The site on this dienelactone hydrolase domain-containing protein from Alphaproteobacteria posed a mixed chemical problem: a strand edge with backbone groups in need of hydrogen-bond partners, beside a greasy helical surface with an arginine at its rim. All structures and effects described here came from computation, with no experimental measurement.

Target sequence: MGFAAHLPASGEVMVVGYSSGAIFAEALLSIVPERFAGAVLLRPEPLSSNFRFPGMPAKPILIVAGKHDERRRHDDAAVLTQQLKKAGAVVSLHVVDAGHGWAGRNTDVTLARSCLATVATDQRALLA

Starting binder: MSLLLIIYENEKGYAVAELFAIYEDGSSQLLMYESSKKKLTSLEEFIKFLRGIIEKIDYVDNN

Structure prediction before any mutation:
């Protein structure tokens, strides 16, 4: 097929979700894990305390929790981390000195950008 | 080129999904914007919004 070479490749979508958006991202991962190359979940909570994700071997996922987040249980990020690891994901958990909102002007954004850049680089290295 | 999906709630509490193309030179292009136009409060509404996002990603992927 000689069609346009600029079409995006299937399965290379990165999702970033914040708060309720992180819950949406978790739902997307559970429904169509093959559509996403990885995820950044900011201030997430588990879909349920004993939720089982479908298999997603080696899928990179970043979780950023707030140390003082009054909207989350103290173990929410750890529970979600284990649920995703049981599905085969490679999970990085970062706890930042912040509440439910953003950790000042640069911390959450910097971590998210670093994760996205690392995932893109790793995918290219694996395919080379 | 990579695809980046960002999901959040705006100040009105509406679900928002944005899909960007991210090119190797670091530039970006907004490919899709979707807003629920109301606060979503039920599982059925959440699933409908999510299904719409998936369909639009599939459309972009095929064009």
């Amino acid at each position: 097929m000689g069609f346009a070479a600029h079409l995006p490749a299937s399965g290379e979508v990165m999702v970033v979700g914040y708060s309720s958006g992180a819950i949406f991202a978790e739902a997307l991962l559970s429904i169509v894990p093959e559509r996403f190359a990885g995820a950044v979940l900011l201030r997430p909570e588990p879909l349920s305390s004993n939720f089982r994700f479908p298999g997603m071997p080696a899928k990179p996922i970043l979780i950023v929790a707030g140390k003082h987040d009054e909207r989350r249980r103290h173990d929410d990020a750890a529970v979600l981390t284990q649920q995703l690891k049981k599905a085969g994901a490679v999970v990085s958990l970062h706890v930042v000195d912040a509440g439910h909102g953003w950790a000042g002007r640069n911390t959450d954004v910097t971590l998210a950008r670093s994760c996205l850049a690392t995932v893109a680089t790793d995918q290219r290295a694996l395919l080379a | 080129m990579s695809l980046l999906l960002i999901i959040y709630e705006n100040e009105k509490g509406y679900a928002v999904a944005e899909l960007f193309a991210i090119y190797e030179d670091g530039s970006s292009q907004l490919l899709m914007y979707e807003s629920s136009k109301k606060k979503l409060t039920s599982l059925e509404e959440f699933i409908k919004f999510l299904r719409g996002i998936i369909e639009k990603i599939d459309y972009v992927d095929n064009n």

In the starting model, the binder's first strand paired with target Met14 to Tyr18, while its helix lay across target Phe24, Leu28 and Val32. All substitutions below were in the binder.

## Design 1: positions 3, 9 and 62

This design had methionine in place of Leu3, serine in place of Glu9 and tryptophan in place of Asn62. Leu3 had touched target Val13 and paired with Met14, Glu9 had hydrogen-bonded to target Ser20, and Asn62 had no stable partner.

Predicted binding was far weaker than for the starting design, and no reliable pose emerged. Shortening Glu9 may have cost its hydrogen bond, but the substitutions could not be separated.

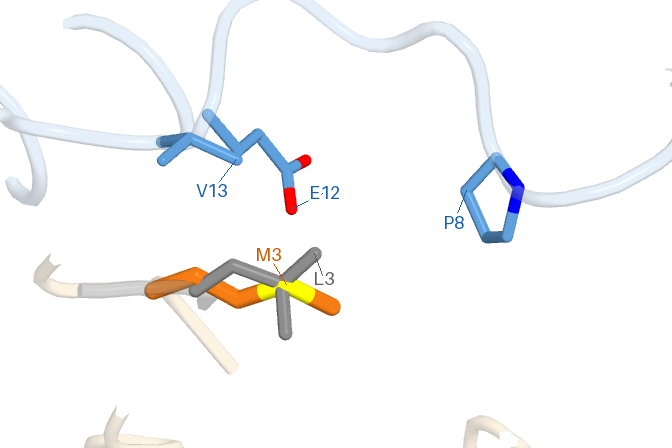
Methionine in place of Leu3 near target Pro8, Glu12 and Val13, with the old side chain gray, the new one orange and target residues blue. In every panel, a dashed line is a polar contact in that particular model; the text counts only contacts that most of the models share.

## Design 2: position 3

Glutamine went in place of Leu3, the neighbor of target Val13.

Predicted affinity was essentially unchanged. Gln3 still rested on Val13 and added backbone pairing with target Glu12, while the pose moved and binder Phe49 left target Phe24. The position apparently tolerated a polar side chain.

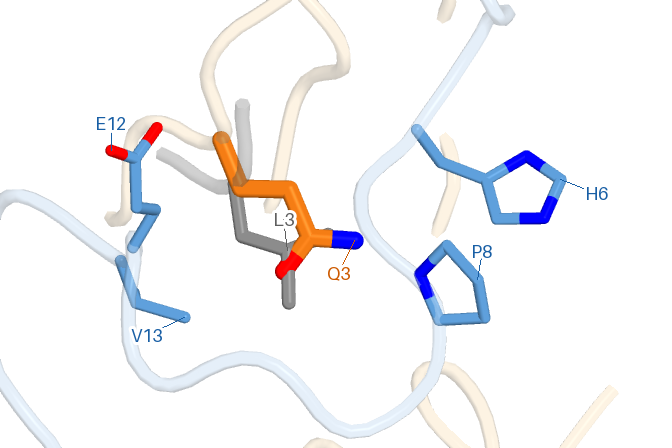
Glutamine in place of Leu3 beside target Pro8, Glu12 and Val13.

## Design 3: position 2

Here methionine stood in place of Ser2, which had made no lasting target contact.

It scored level with the start. In a shifted pose, Met2 reached target Met14 and Leu116, and binder Leu3 paired with target Glu12. Binder Leu4 already covered that hydrophobic patch, perhaps leaving little to gain.

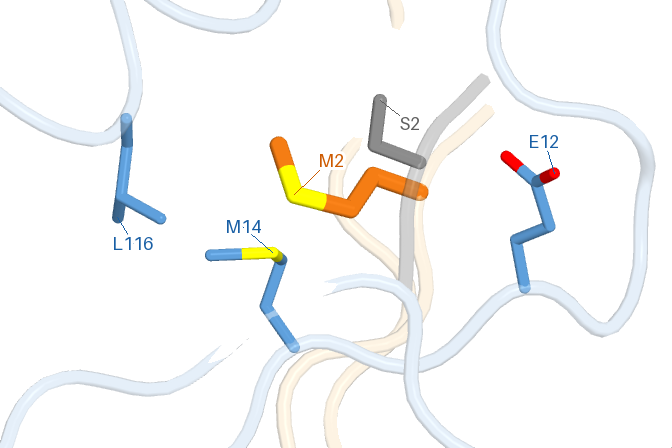
Methionine in place of Ser2 with target Glu12, Met14 and Leu116.

## Design 4: position 19

Tyrosine was tried in place of Leu19, a second-strand residue that grazed target Val13.

The ranking hardly moved. The larger ring settled against Val13, and a pose shift again paired binder Leu3 with target Glu12, without evident benefit.

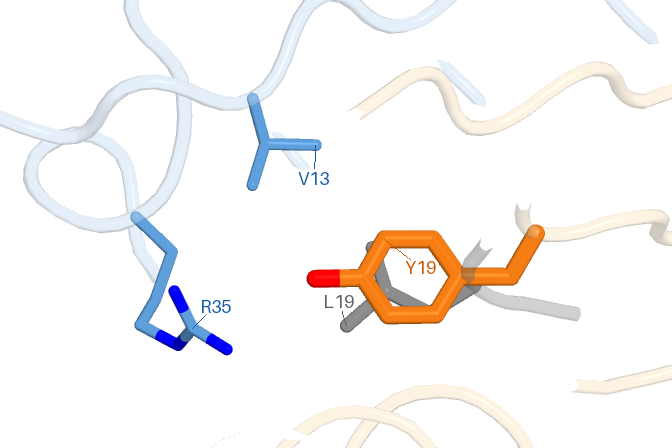
Tyrosine in place of Leu19 near target Val13 and Arg35.

## Design 5: positions 3, 7 and 46

The substitutions were phenylalanine in place of Leu3, arginine in place of Ile7 and proline in place of Phe46. Leu3 had lain on target Val13, Ile7 on target Val15, Gly21 and Phe24, and Phe46 on that same Phe24.

A large predicted loss followed, with no dependable pose. Arginine would bring charge into a nonpolar pocket and proline could disturb the helix, so either was a plausible cause.

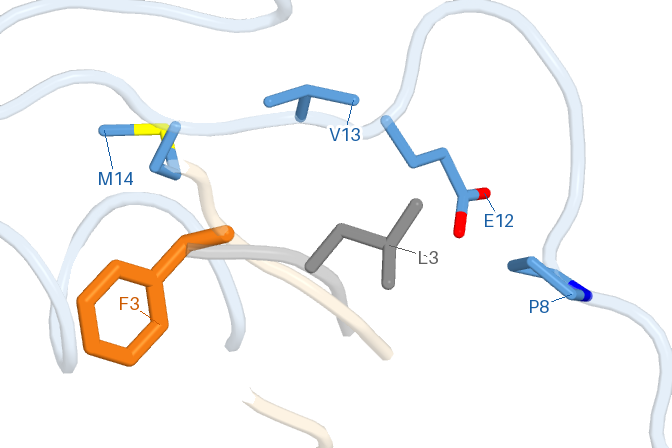
Phenylalanine in place of Leu3 with target Pro8, Glu12, Val13 and Met14.

## Design 6: position 34

This design carried leucine in place of Glu34, a third-strand residue without a stable target contact.

It ranked far higher than the start and became the running best. Leu34 had no stable target contact either, so direct contacts did not explain the result. Leucine may have steadied the binder's own fold.

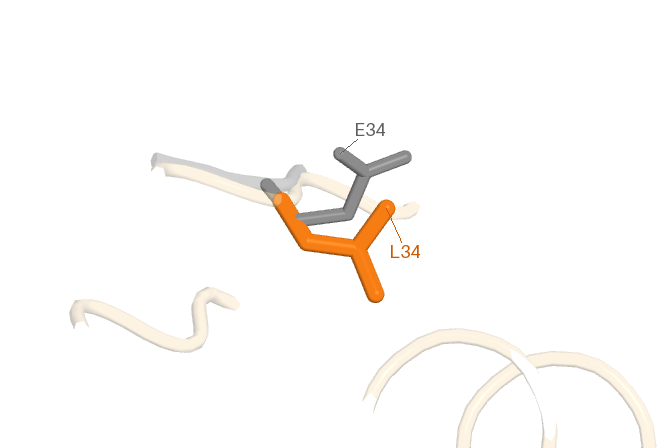
Leucine in place of Glu34, with no target residue close enough to draw.

## Design 7: positions 6, 57 and 61

With Leu34 retained, valine went in place of Ile6, methionine in place of Ile57 and glutamate in place of Asp61. On the target, Ile6 had touched Ala112, Ile57 had touched Phe36, and Asp61 had bonded to the Gly11 backbone and formed a salt bridge with Arg35.

Predicted affinity was higher, and all three were kept. Met57 spanned target Val13 and Phe36, whereas Val6 only brushed target Val16 and Glu61 sat loosely near target Arg35. Flexible methionine may have fitted the hydrophobic surface better, though it was never tested alone.

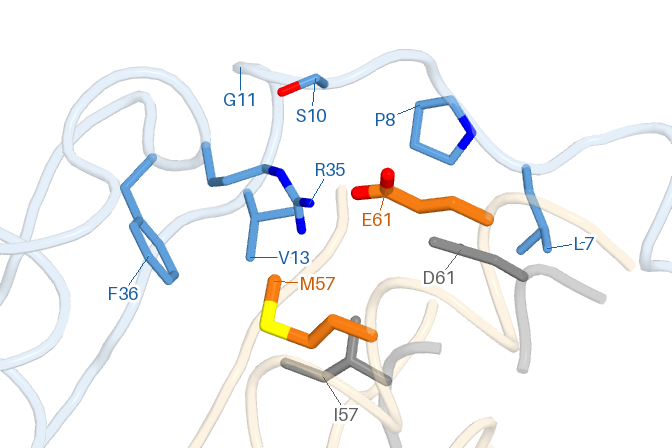
Glutamate in place of Asp61 and methionine in place of Ile57 among target Gly11, Val13, Arg35 and Phe36.

## Design 8: positions 3, 9 and 29

Methionine in place of Leu3 came with phenylalanine in place of Glu9 and arginine in place of Gln29. Leu3 had contacted target Pro8 and Val13, Glu9 had bonded to target Ser20, and Gln29 had skimmed target Phe3.

The design scored far below the running best. As the pose shifted, Met3 lay on target Gly11 and Val13 and paired with Glu12, Phe9 met target Ser20 and Phe24, and Arg29 found no partner. Losing the Ser20 hydrogen bond was a possible cause, although design 1, which also replaced Glu9, shared Met3 too.

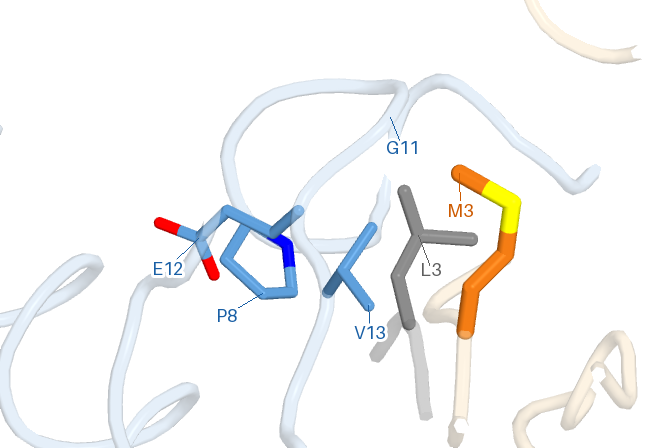
Methionine in place of Leu3 beside target Pro8, Gly11, Glu12 and Val13.

## Design 9: position 7

The sole substitution was valine in place of Ile7, which had nestled among target Val15, Gly21 and Phe24.

Predicted binding was much weaker. Val7 kept the backbone bonds to target Val16 and Tyr18 and still touched Gly21 and Phe24, but no longer reached Val15. Removing one carbon probably left the pocket underfilled.

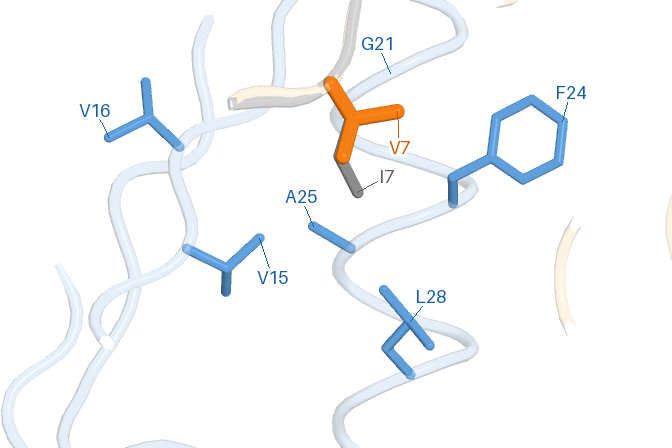
Valine in place of Ile7 amid target Val15, Gly21, Phe24 and Leu28.

## Design 10: positions 3 and 46

This design combined glutamine in place of Leu3 with lysine in place of Phe46. Leu3 had rested on target Pro8 and Val13, and Phe46 on target Ile23, Phe24 and Ala27.

The pair gave a predicted gain and became the running best. Gln3 added backbone pairing with target Glu12, and in the shifted pose binder Met1 bonded to target Ser10 and Gly11 while binder Ser2 met target Pro8. Lys46 retained only target Phe24, which binder Leu40 left. The longer pairing may have helped, but Gln3 alone had been neutral in the starting binder, so credit remained uncertain.

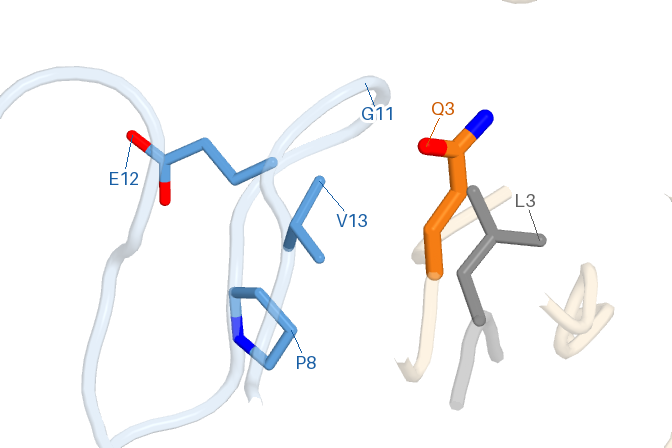
Glutamine in place of Leu3 with target Pro8, Gly11, Glu12 and Val13.

## Design 11: positions 5, 25 and 50

Isoleucine went in place of Leu5, arginine in place of Asp25 and phenylalanine in place of Leu50. Leu5 had touched target Val15 and Phe36, Leu50 had covered target Phe24, Ala27 and Leu28, and Asp25 had no stable partner.

Predicted affinity was far lower. Yet Ile5 added target Val13 and Phe50 added target Ile31, while Arg25 stayed unengaged. The pose moved, suggesting that the new shapes fitted poorly despite touching more.

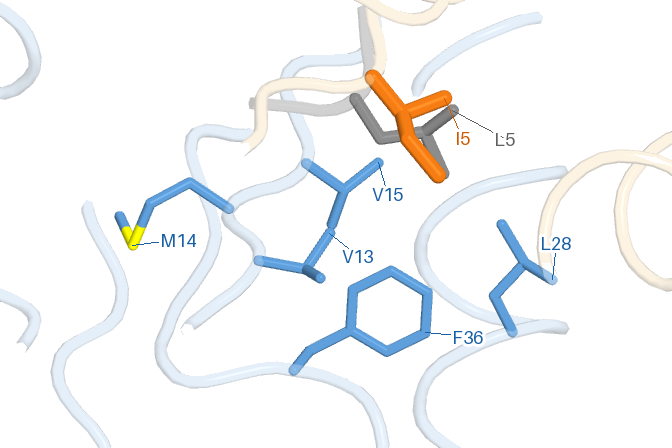
Isoleucine in place of Leu5 near target Val13, Val15 and Phe36.

## Design 12: positions 3, 7 and 57

This one had asparagine in place of Gln3, valine in place of Ile7 and glutamate in place of Met57. Gln3 had lain on target Val13, Ile7 in the target's Val15 pocket, and Met57 against target Arg35 and Phe36.

It ranked far lower and yielded no trustworthy pose. Val7 had already been costly alone, and a carboxylate beside Phe36 may have added to the damage.

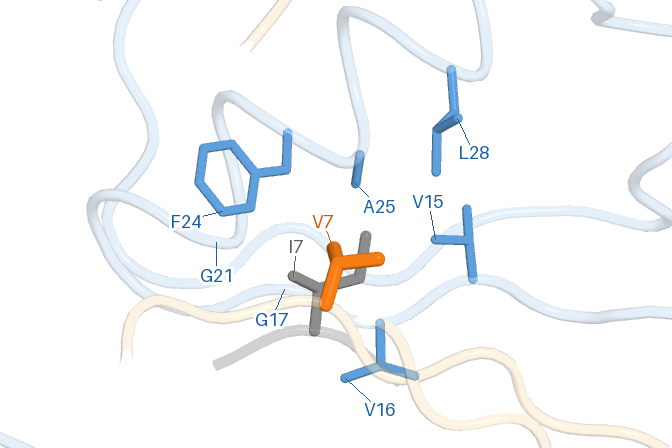
Valine in place of Ile7 with target Val15, Gly21 and Phe24.

## Design 13: positions 19 and 49

Glutamate in place of Leu19 accompanied valine in place of Phe49. Leu19 had brushed target Val13, and Phe49 had leaned on target Phe24.

The predicted loss was large. Both new residues kept those partners, but the pose changed and binder Met1 and Ser2 lost their hold on the target loop. Charge or reduced bulk may have unsettled the binder's core.

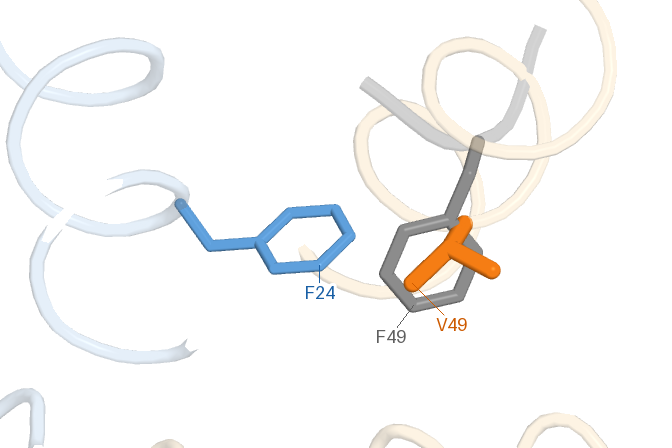
Valine in place of Phe49 beside target Phe24.

## Design 14: positions 22, 46 and 53

The substitutions were leucine in place of Ile22, phenylalanine in place of Lys46 and leucine in place of Ile53. Ile22 had lacked a stable contact, Lys46 had touched target Phe24, and Ile53 target Leu28.

This scored well below the running best, by a large margin. Phe46 regained target Ile23 and Ala27, Leu53 stayed on Leu28, and Leu22 remained unengaged. The pose shifted and binder Met1 and Ser2 again let go, possibly outweighing the added packing.

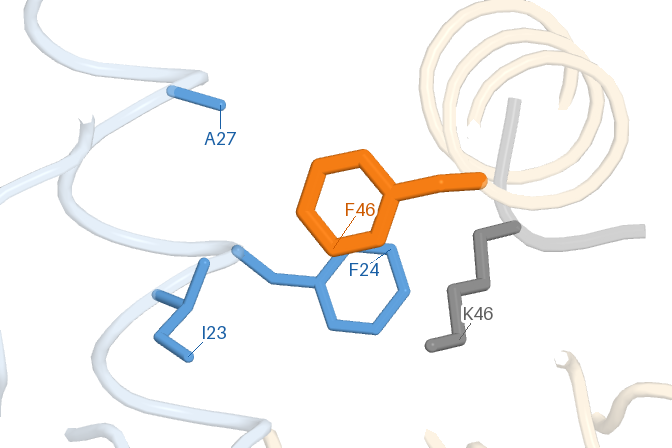
Phenylalanine in place of Lys46 with target Ile23, Phe24 and Ala27.

## Design 15: positions 50 and 54

Tyrosine stood in place of Leu50 and glutamate in place of Ile54. Leu50 had covered target Phe24, Ala27 and Leu28, and Ile54 target Leu28 and Val32.

Predicted binding was far weaker. Tyr50 slid to Leu28 and Val32, and Glu54 merely grazed target Arg35. Binder Ile53 also lost target Leu28, and binder Met57 lost target Phe36. Polar groups on this greasy face probably displaced the helix.

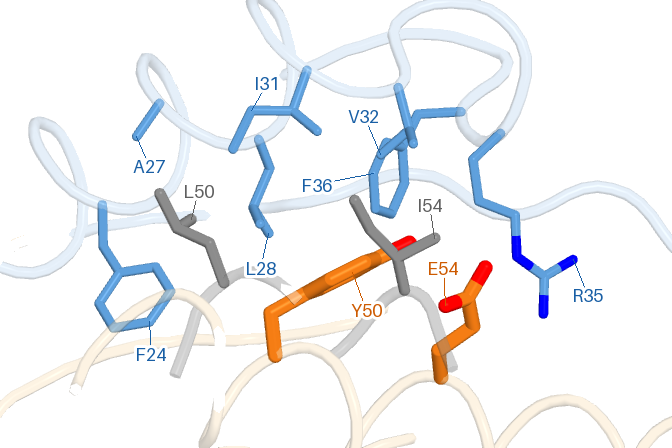
Tyrosine in place of Leu50 and glutamate in place of Ile54 near target Phe24, Leu28, Val32 and Arg35.

## Design 16: position 50

Isoleucine was put in place of Leu50, over target Phe24, Ala27 and Leu28.

Predicted affinity stayed about the same, so Leu50 remained. Ile50 preserved those contacts, and binder Ala15 picked up Phe24. Similar size and hydrophobicity apparently sufficed.

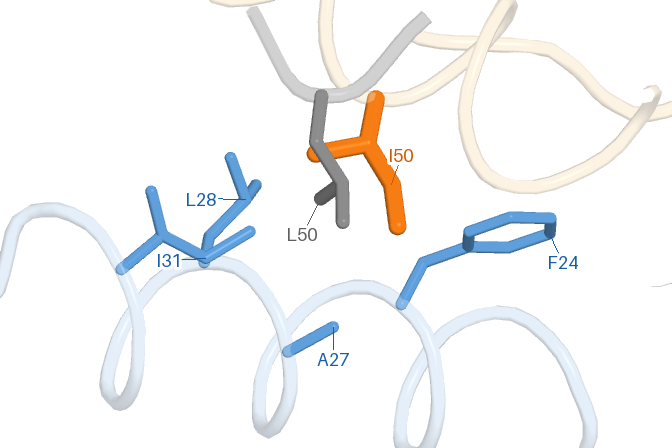
Isoleucine in place of Leu50 with target Phe24, Ala27, Leu28 and Ile31.

## Design 17: positions 8 and 19

This design had phenylalanine in place of Tyr8 and valine in place of Leu19. Tyr8 had lightly touched target Tyr18 and Gly21, and Leu19 target Val13.

It ranked much lower. Phe8 kept its light contacts, Val19 lost Val13, and binder Ser2 left target Pro8 as the pose moved. These small changes did not readily explain so large a drop.

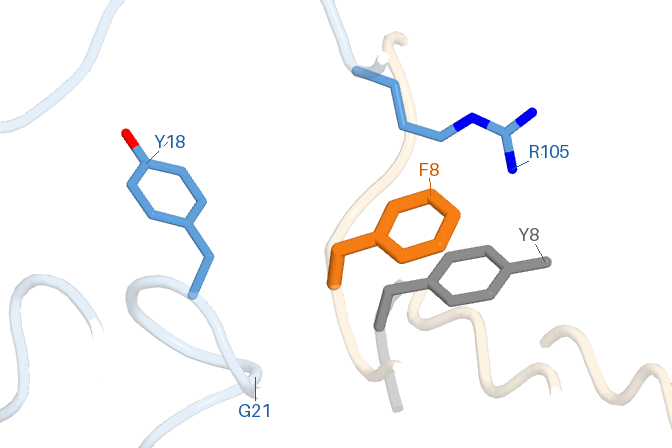
Phenylalanine in place of Tyr8 near target Tyr18, Gly21 and Arg105.

## What this target wants

Design 10 was the overall best, carrying Gln3, Val6, Leu34, Lys46, Met57 and Glu61. It ranked far higher than the start, with a confidently predicted interface.

Final binder: MSQLLVIYENEKGYAVAELFAIYEDGSSQLLMYLSSKKKLTSLEEKIKFLRGIIEKMDYVENN

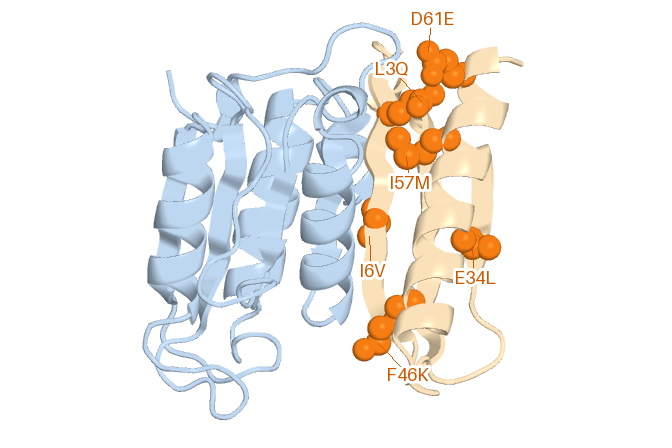
The final complex, with the target pale blue, the binder pale orange and side chains differing from the start as orange spheres.

The predictions favored a binder strand whose backbone paired along target Glu12 to Tyr18, with its N-terminus held against the preceding loop. On that strand, the best design set Leu4 on target Met14 and Leu116, Leu5 on target Val15 and Phe36, and Glu9 within hydrogen-bonding reach of target Ser20. The clearest side-chain preference was isoleucine at position 7, long enough to reach target Val15.

On the helix, they favored hydrophobic cover for target Phe24, Leu28, Val32 and Phe36, supplied by binder Phe49, leucine or isoleucine at 50, Ile53, Ile54 and Met57. Binder Asp58 and Glu61 formed salt bridges with target Arg35 at the rim. Positions 3 and 46 accepted polar residues, and leucine was strongly favored over glutamate at 34 despite lacking target contact.

The predictions argued against shortening Ile7. Less certainly, since these came in combinations, they disfavored replacing Glu9, aromatic rings at 50, small or charged residues at 19, and charge at 7, 54 or 57. Extra contacts alone did not reliably raise predicted affinity.